# Changing a minibinder against an Inovirus-type Gp2 protein

The target is an Inovirus-type Gp2 protein from Gammaproteobacteria, possibly a single domain of it. Its site is mostly helical and mixes hydrophobic side chains with polar and charged ones. The starting binder, 84 residues long, meets it with helices 1 and 4.

Target sequence: MKEWQTKRPELFAKWVVNHTGSDRYHQLSLPDFTYECQRVLRNSRDNLKRLRNLIQALFERHGCLLVLRVDLGYSQEYGAWIDYETARHHRERLCQQFHTNDLFAHQLGYAWKLEWGMDKGFHYHFVFFFDANRRKEPVTLSKRIGELWAQSITGKQGDYHNCNRNAENIYVQNAMGEIAYHDLTKRGYLDTAIRYLIKVDDCAALRVPGRSFQTSPIPRPLQGARLGRPRQY

Starting binder: MENYIEAIKNFIRVILKASGLSEEEIEKVLEKLNPDDSFEDIAKKVESGIDKMPTESDEDKEDYKENSKKLIYLYLEFIEFKMQ

Backbone model:
């Protein structure tokens, strides 16, 4: 028996039981599977371009960004029973608070990628951008966002992880915190981090039955506007 | 296994179209594919085509190669699963 037959059927069966009750993945025709792969590859390129354009637009308007990476998911106890629609509703509830909850004061933008894992089910990789002249304490802010998700948004079904879970992951750590518009080294680390976030890994996007990536709107270009004050470091 | 080679070529064509390669470069890659190719052989041939991807960024090419390699592997497993 081929190795993939013993490894993949077990993993796929567990996924089906945890999320759908049916084997939809195995029912795709070869053309439908090909189409889904084409969609994933095309979207990955477009998504990376969109996120790069957002970051560029933010640095054109702000001298320093406070960048946060927060992973928002579900506890192992509940993750197996959380379907896509539930995860989508929780993310929508979180995003609705960006304009009404003081926790998100001075937020300039965001991006998220939805992924699925065998152990914990769905989880969102979030990147937040705040005005670094107005917000400080990236670790504390990330914890408060995680607690809002875990305790309030998900009704105690969620968990969260600081992106610094692995101390040897230097790019993740160097992409968090204050990044000045002229700090090309830190901006390079941020670009590496967003490439990793967008990268198609284990074809998880094929298992997400809806939107798996979104950014906040990209600010319109400045048109003839007079710059009012100097950029700040 | 004639039906499989044409299906594999069509899948590779789709991947390479999404990279932005010209039809000429895509056909050059497809012409090199043989029914006897292993996964590794197919991946190397596709990666050499992706080196000609119309982008200025070497990192973007490497990301596309990595993603394409993963999808090729899953497609080959999917074919074998369907043929059981």
């Amino acid at each position: 028996m081929k190795e993939w037959q013993t490894k993949r059927p077990e993993l796929f069966a567990k996924w089906v039981v945890n999320h759908t009750g049916s084997d939809r993945y195995h029912q795709l025709s070869l053309p439908d599977f090909t189409y889904e792969c084409q969609r994933v590859l095309r979207n990955s390129r477009d998504n990376l371009k969109r996120l790069r354009n957002l970051i560029q637009a933010l640095f054109e308007r702000h001298g320093c960004l406070l960048v946060l990476r927060v992973d928002l998911g579900y506890s192992q106890e509940y993750g197996a029973w959380i379907d896509y629609e539930t995860a989508r509703h929780h993310r929508e509830r979180l995003c609705q608070q960006f304009h009404t909850n003081d926790l998100f004061a001075h937020q300039l933008g965001y991006a998220w990628k939805l992924e699925w894992g065998m152990d914990k089910g769905f989880h969102y990789h979030f990147v937040f951008f705040f005005d670094a002249n107005r917000r400080k304490e990236p670790v504390t802010l990330s914890k408060r966002i995680g607690e809002l998700w875990a305790q309030s948004i998900t009704g105690k079904q969620g968990d969260y992880h600081n992106c610094n879970r692995n101390a040897e992951n230097i790019y993740v750590q160097n992409a968090m915190g204050e990044i000045a518009y002229h700090d090309l080294t830190k901006r390079g680390y941020l670009d590496t981090a967003i490439r990793y976030l967008i990268k198609v890994d284990d074809c998880a996007a094929l298992r997400v039955p809806g939107r798996s990536f979104q950014t906040s709107p990209i600010p319109r270009p400045l048109q003839g506007a007079r710059l009012g004050r100097p950029r700040q470091y | 296994m004639e039906n499989y080679i044409e299906a594999i070529k069509n899948f590779i064509r789709v991947i390479l179209k999404a990279s932005g390669l010209s039809e000429e470069e895509i056909e050059k890659v497809l012409e090199k594919l043989n029914p006897d190719d292993s996964f590794e052989d197919i991946a190397k041939k596709v990666e050499s085509g992706i080196d000609k991807m119309p982008t200025e960024s070497d990192e973007d090419k490497e990301d596309y190669k990595e993603n394409s390699k993963k999808l090729i592997y899953l497609y080959l497993e999917f074919i074998e699963f369907k043929m059981q």

All structures and binding effects described here are computed, not measured. Each candidate is made from, and compared with, the best design so far, called the baseline.

## E59H+L71M

The predicted effect of E59H+L71M is negative. In the baseline's helix 4, E59 rests against target R195, and L71 fits against target C37, L41 and L206. The candidate cannot be placed reliably on the target, so its contacts offer no explanation.

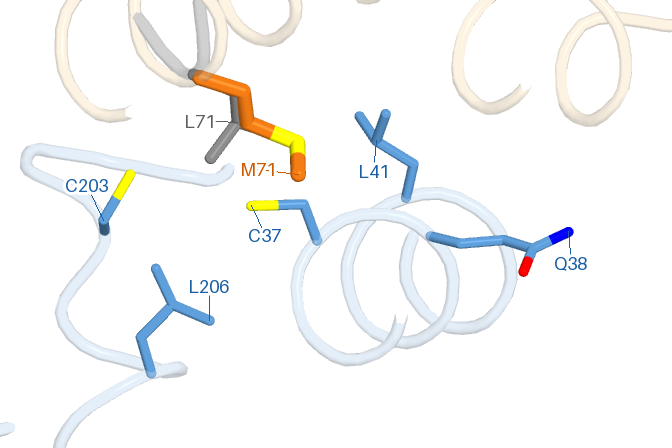
L71M, laid onto the earlier pose, with the old side chain gray, the new one orange, and target C37, L41 and L206 blue. Throughout, dashed lines are the polar contacts of just the one model drawn; some don't hold up in repeat predictions, and the text doesn't count them.

## V14S+A18E

V14S+A18E brings a large predicted gain and becomes the baseline. On helix 1, V14 lies against target T34 and Q38, while S14 stays against Q38 and adds a backbone hydrogen bond to it. A18 only grazes target L41 and R45, but E18 reaches Q38, L41 and R42, with a salt bridge to R42 and a backbone hydrogen bond to R45. An acid plausibly suits this arginine-bearing helix, although the credit cannot be divided between the changes.

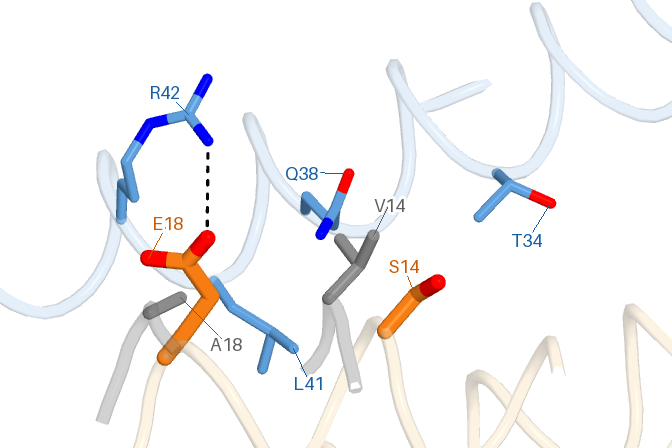
V14S and A18E beside target T34, Q38, L41 and R42.

## E59D

With E59D the modelled interface improves, and the change is carried forward. Either acid on helix 4 forms a salt bridge with target R195, but glutamate also sits close to target D191. The shorter aspartate probably keeps the attraction while easing that repulsion.

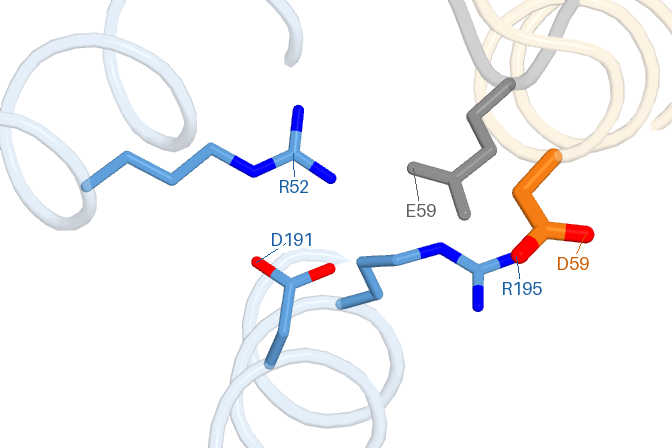
E59D with target R52, D191 and R195.

## D59L+Y73N

D59L+Y73N is strongly disfavored by the calculation. L59 makes a backbone hydrogen bond to target R195 but cannot form the salt bridge, which passes to binder D60. Further along helix 4, position 73 has no consistent target partner before or after. The lost charge is a plausible cause, though Y73N may contribute.

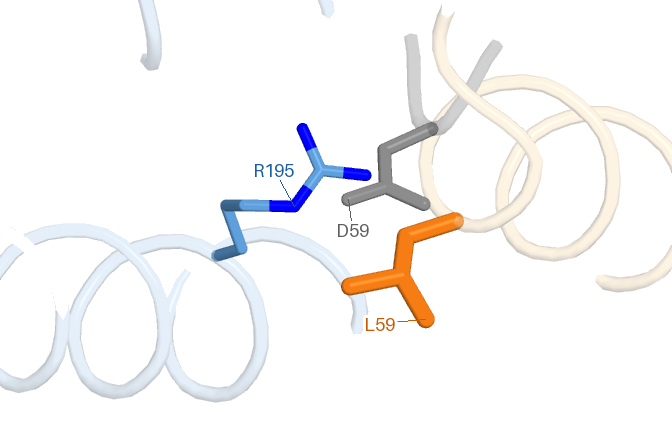
D59L next to target R195.

## F11H

F11H produces a large predicted loss. F11, on helix 1, covers target C37 and Q38, whereas histidine retains only C37. The binder shifts, and its Y64 leaves target L41 and R45. A smaller, more polar ring seems to support this part of the interface poorly.

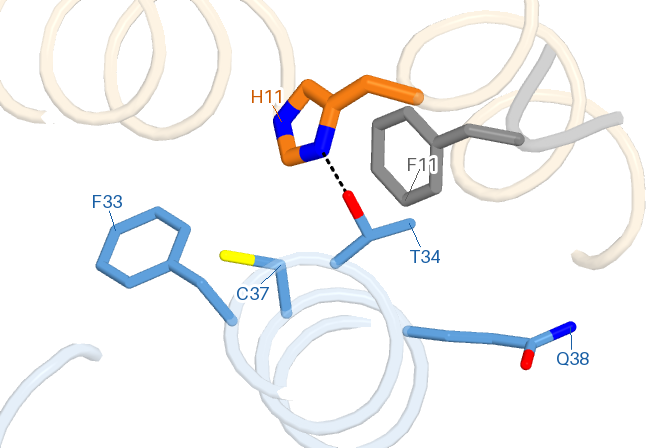
F11H facing target F33, T34, C37 and Q38.

## D59I

D59I is computed to be highly unfavorable. Isoleucine finds no lasting target contact, and target R195 loses its salt bridges to both this position and binder D63. Because the change comes alone, it supports the inference that an acid at 59 matters in this pose.

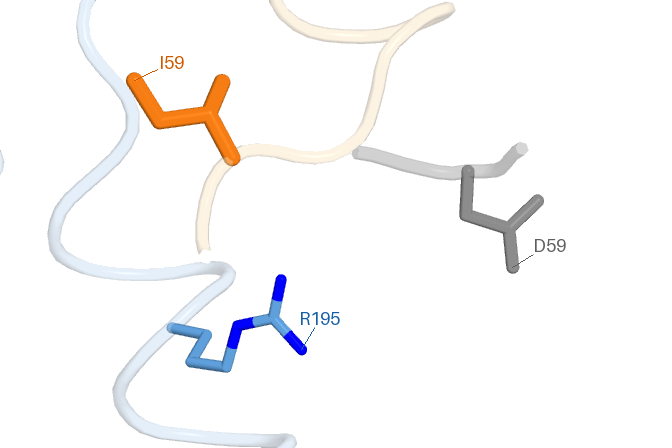
D59I near target R195, with the old binder laid onto the new pose.

## F11Y+F78Y

Under F11Y+F78Y the modelled interface deteriorates sharply. Y11 keeps target C37 but not Q38. Near the end of helix 4, F78 nestles among target Y25, L28, S29, L30 and F33; Y78 stays in this pocket and hydrogen-bonds to the backbone of L28, S29 and L30. The binder also moves, giving up salt bridges to target R195 and K199. The new hydrogen bonds may not repay the cost of burying a hydroxyl, but neither change is isolated.

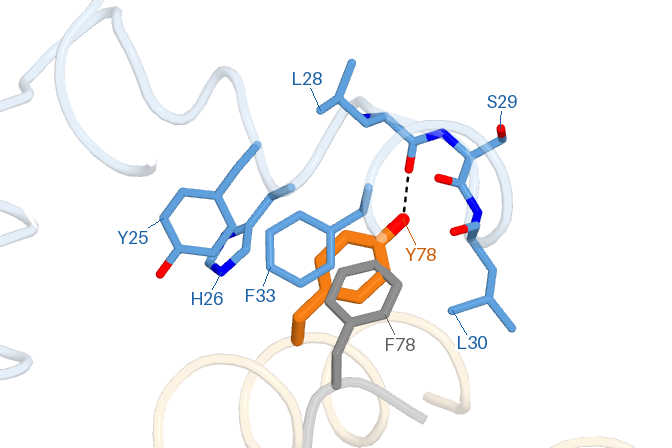
F78Y among target Y25, H26, L28, S29, L30 and F33.

## S68L

S68L has a strongly negative predicted effect. Serine and leucine at this helix 4 position both merely brush target L41, yet the pose changes and binder F11 and S14 lose contacts with target Q38. The extra bulk may act indirectly, since the local contacts do not explain the result.

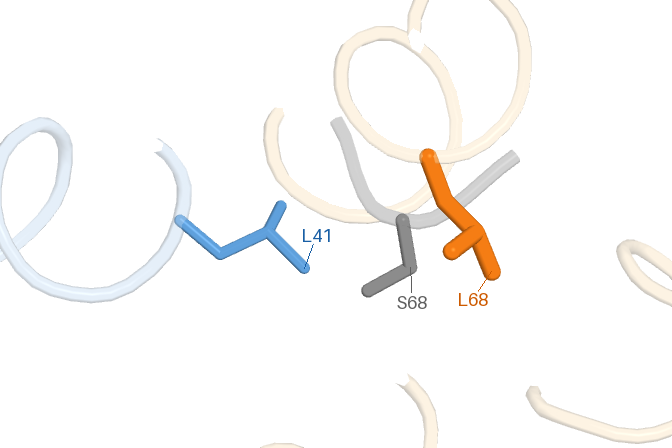
S68L beside target L41.

## D63L+L74I

D63L+L74I, both on helix 4, gives a predicted loss. Position 63 trades its salt bridge with target R195 for packing against L48, I198 and K199. L74 touches target Y25, F33, D202 and L206, while the beta-branched I74 meets F33 and C203. Either the missing charge or the altered shape could be responsible.

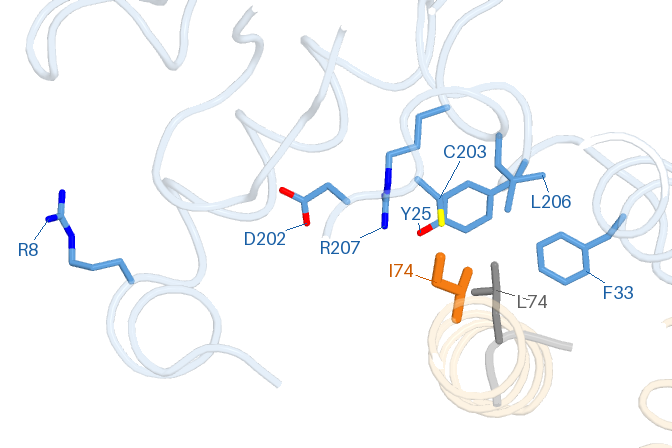
L74I with target Y25, F33, D202, C203 and L206.

## Y73H

Y73H is disfavored by the calculation. Neither ring engages the target consistently. Binder Y4 loses touch with target L30, but the contacts give no clear reason for the outcome.

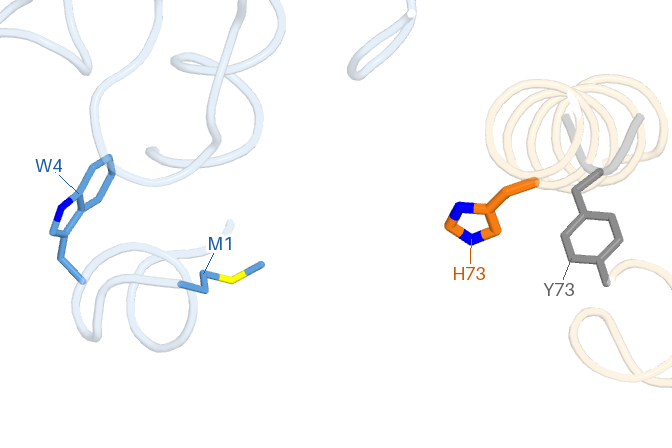
Y73H with target M1 and W4.

## S14A+Y73T

S14A+Y73T is computed to be about neutral, so the baseline stands. A14 loses serine's side-chain hydrogen bond to target Q38, but still lies against it and bonds through the backbone. T73, like Y73, has no regular partner. The hydroxyl at 14 appears dispensable, unless the changes offset each other.

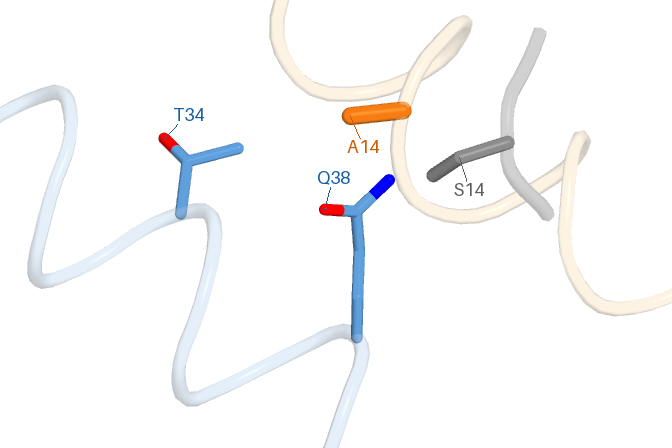
S14A beside target T34 and Q38.

## K82T

For K82T, the predicted effect is negative. At the end of helix 4, K82 hydrogen-bonds to the backbone of target H26 and L28. T82 instead touches target W4, and binder F81 moves from H26 to W4 as well. Threonine probably lacks the reach to secure this end of the helix as lysine does.

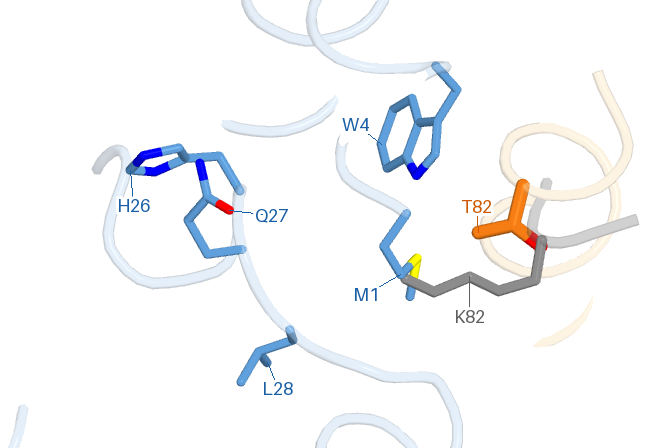
K82T with target W4, H26, Q27 and L28.

## E77R

With E77R the modelled interface deteriorates. E77, on helix 4, hardly reaches target Q5, whereas arginine hydrogen-bonds to the backbone of target R8. The binder repositions and loses contacts with target L30 and Q38, which may outweigh the new bond.

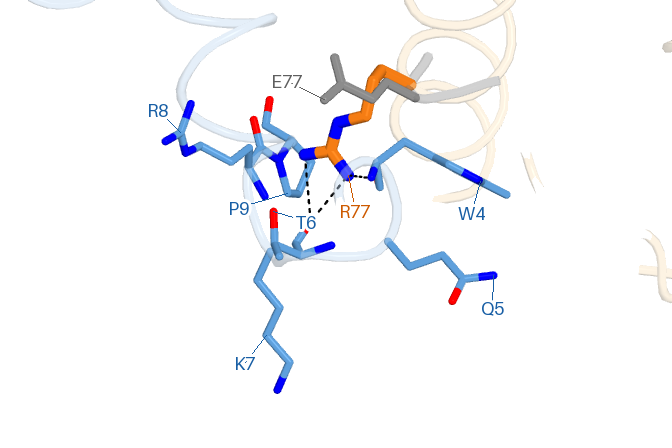
E77R near target Q5 and R8, with the old binder laid onto the new pose.

## E18A+I79V

E18A+I79V leads to a large predicted loss. A18 preserves the backbone hydrogen bond to target R45 but no longer lies against R42. On helix 4, position 79 only skims target L30 with either side chain. Removing a long acid from beside the arginines is the likelier cause, consistent with V14S+A18E, though position 18 changes alone in neither candidate.

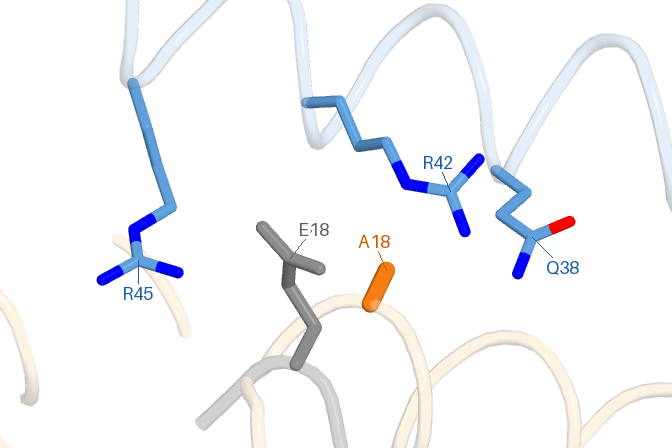
E18A facing target Q38, R42 and R45.

## S68A+L74M

S68A+L74M is computed to be unfavorable. A68 gives up a faint contact with target L41. M74 keeps target L206 and adds C203, but leaves Y25, F33 and D202. Leucine may fit this aromatic-lined spot better than flexible methionine, although S68A clouds the comparison.

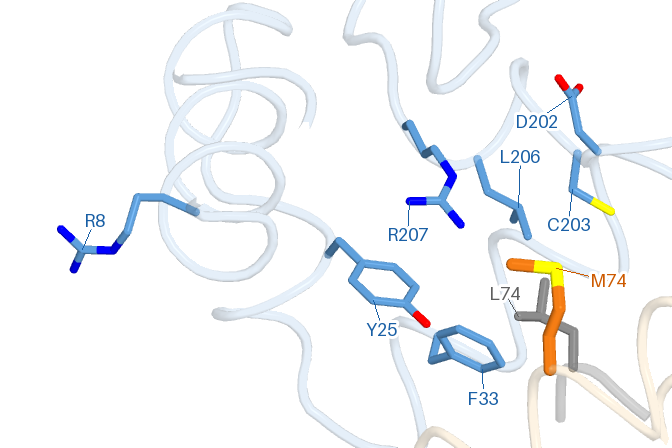
L74M among target Y25, F33, D202, C203 and L206.

## F11Y+D60I

F11Y+D60I is favored by the calculation and becomes the baseline. Y11 again keeps target C37 and releases Q38. Early in helix 4, position 60 exchanges a salt bridge with target R52 for packing against target Y171 and Y196, whose rings suit a hydrophobic partner. In the shifted pose, binder E18 pairs with target R45 and binder E56 with target R195.

F11Y also appears in the strongly disfavored F11Y+F78Y, so the accompanying change seems to matter. Whether Y11 itself helps remains open.

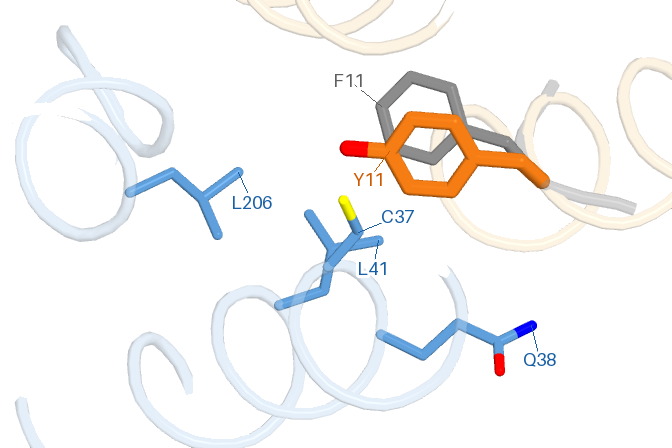
F11Y near target C37, Q38, L41 and L206, with the old binder laid onto the new pose.

## D59P+F78L

The predicted effect of D59P+F78L is strongly negative, and no dependable pose emerges. In this baseline D59 has no stable target partner, while F78 still fills the pocket around target Y25, L30 and F33. Proline could disturb helix 4 and leucine could underfill the pocket, but neither idea can be checked against contacts.

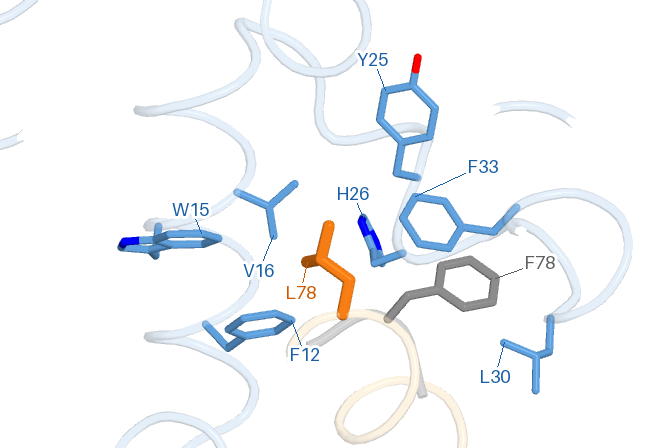
F78L with target Y25, H26, L30 and F33.

## I60D+K61G

I60D+K61G results in a predicted loss. Restoring aspartate removes the packing against target Y171 and Y196 without recovering the bridge to R52. Position 61 has no persistent target contact either way. The result fits a useful role for I60, although glycine may also loosen helix 4.

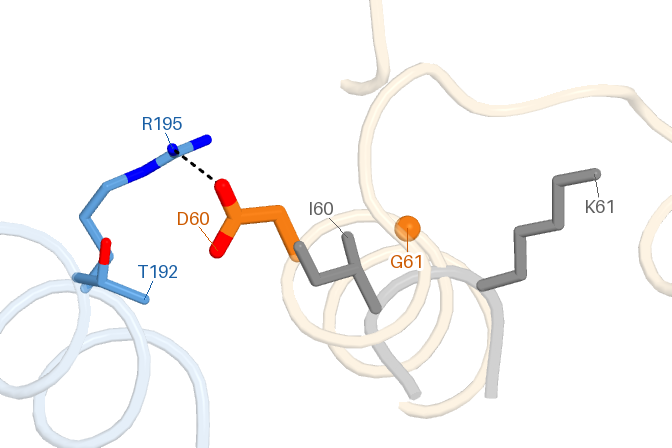
I60D and K61G near target T192 and R195, with the old binder laid onto the new pose.

## F11Y+V14S+A18E+E59D+D60I

The best design overall carries F11Y+V14S+A18E+E59D+D60I. It shows a large predicted gain over the start, and its interface is modelled with confidence.

Final binder: MENYIEAIKNYIRSILKESGLSEEEIEKVLEKLNPDDSFEDIAKKVESGIDKMPTESDDIKEDYKENSKKLIYLYLEFIEFKMQ

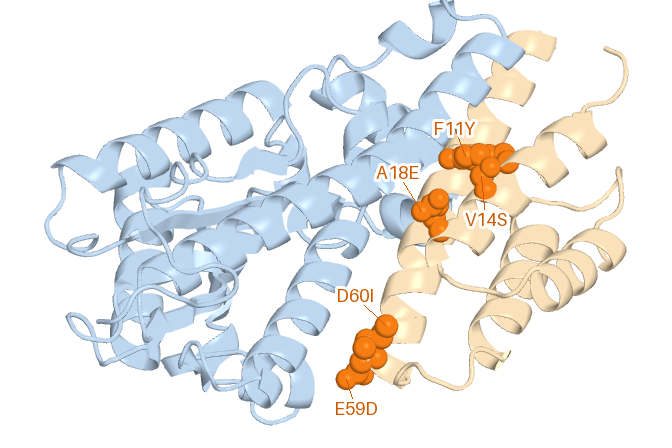
The whole final complex, with the target pale blue, the binder pale orange, and side chains that differ from the start as orange spheres.

## What this target wants from a binder

The predictions favor a hydrophobic face along helix 4. Binder L71 and L74 meet the region around target C203, Y75 covers target L30, F33 and T34, and F78 occupies the pocket beside target Y25. A long hydrogen-bond donor, K82, holds the target backbone at one end, and hydrophobic I60 meets target Y171 and Y196 at the other. Between them, binder N67 bonds to target D202 and binder K70 pairs with target E115.

On helix 1, the favored designs have phenylalanine or tyrosine at 11 against target C37, a small residue at 14 beside target Q38, and glutamate at 18 near target R42 and R45. They also offer target R195 an acid: a short one at 59 in the earlier pose, and E56 in the final one.

The calculation disfavors histidine at 11 or 73, isoleucine at 59, leucine at 68, arginine at 77 and threonine at 82. Replacements of L71, L74 and F78 also accompany predicted losses, though each comes with a second change. An added hydrogen bond alone is no assurance of better predicted binding.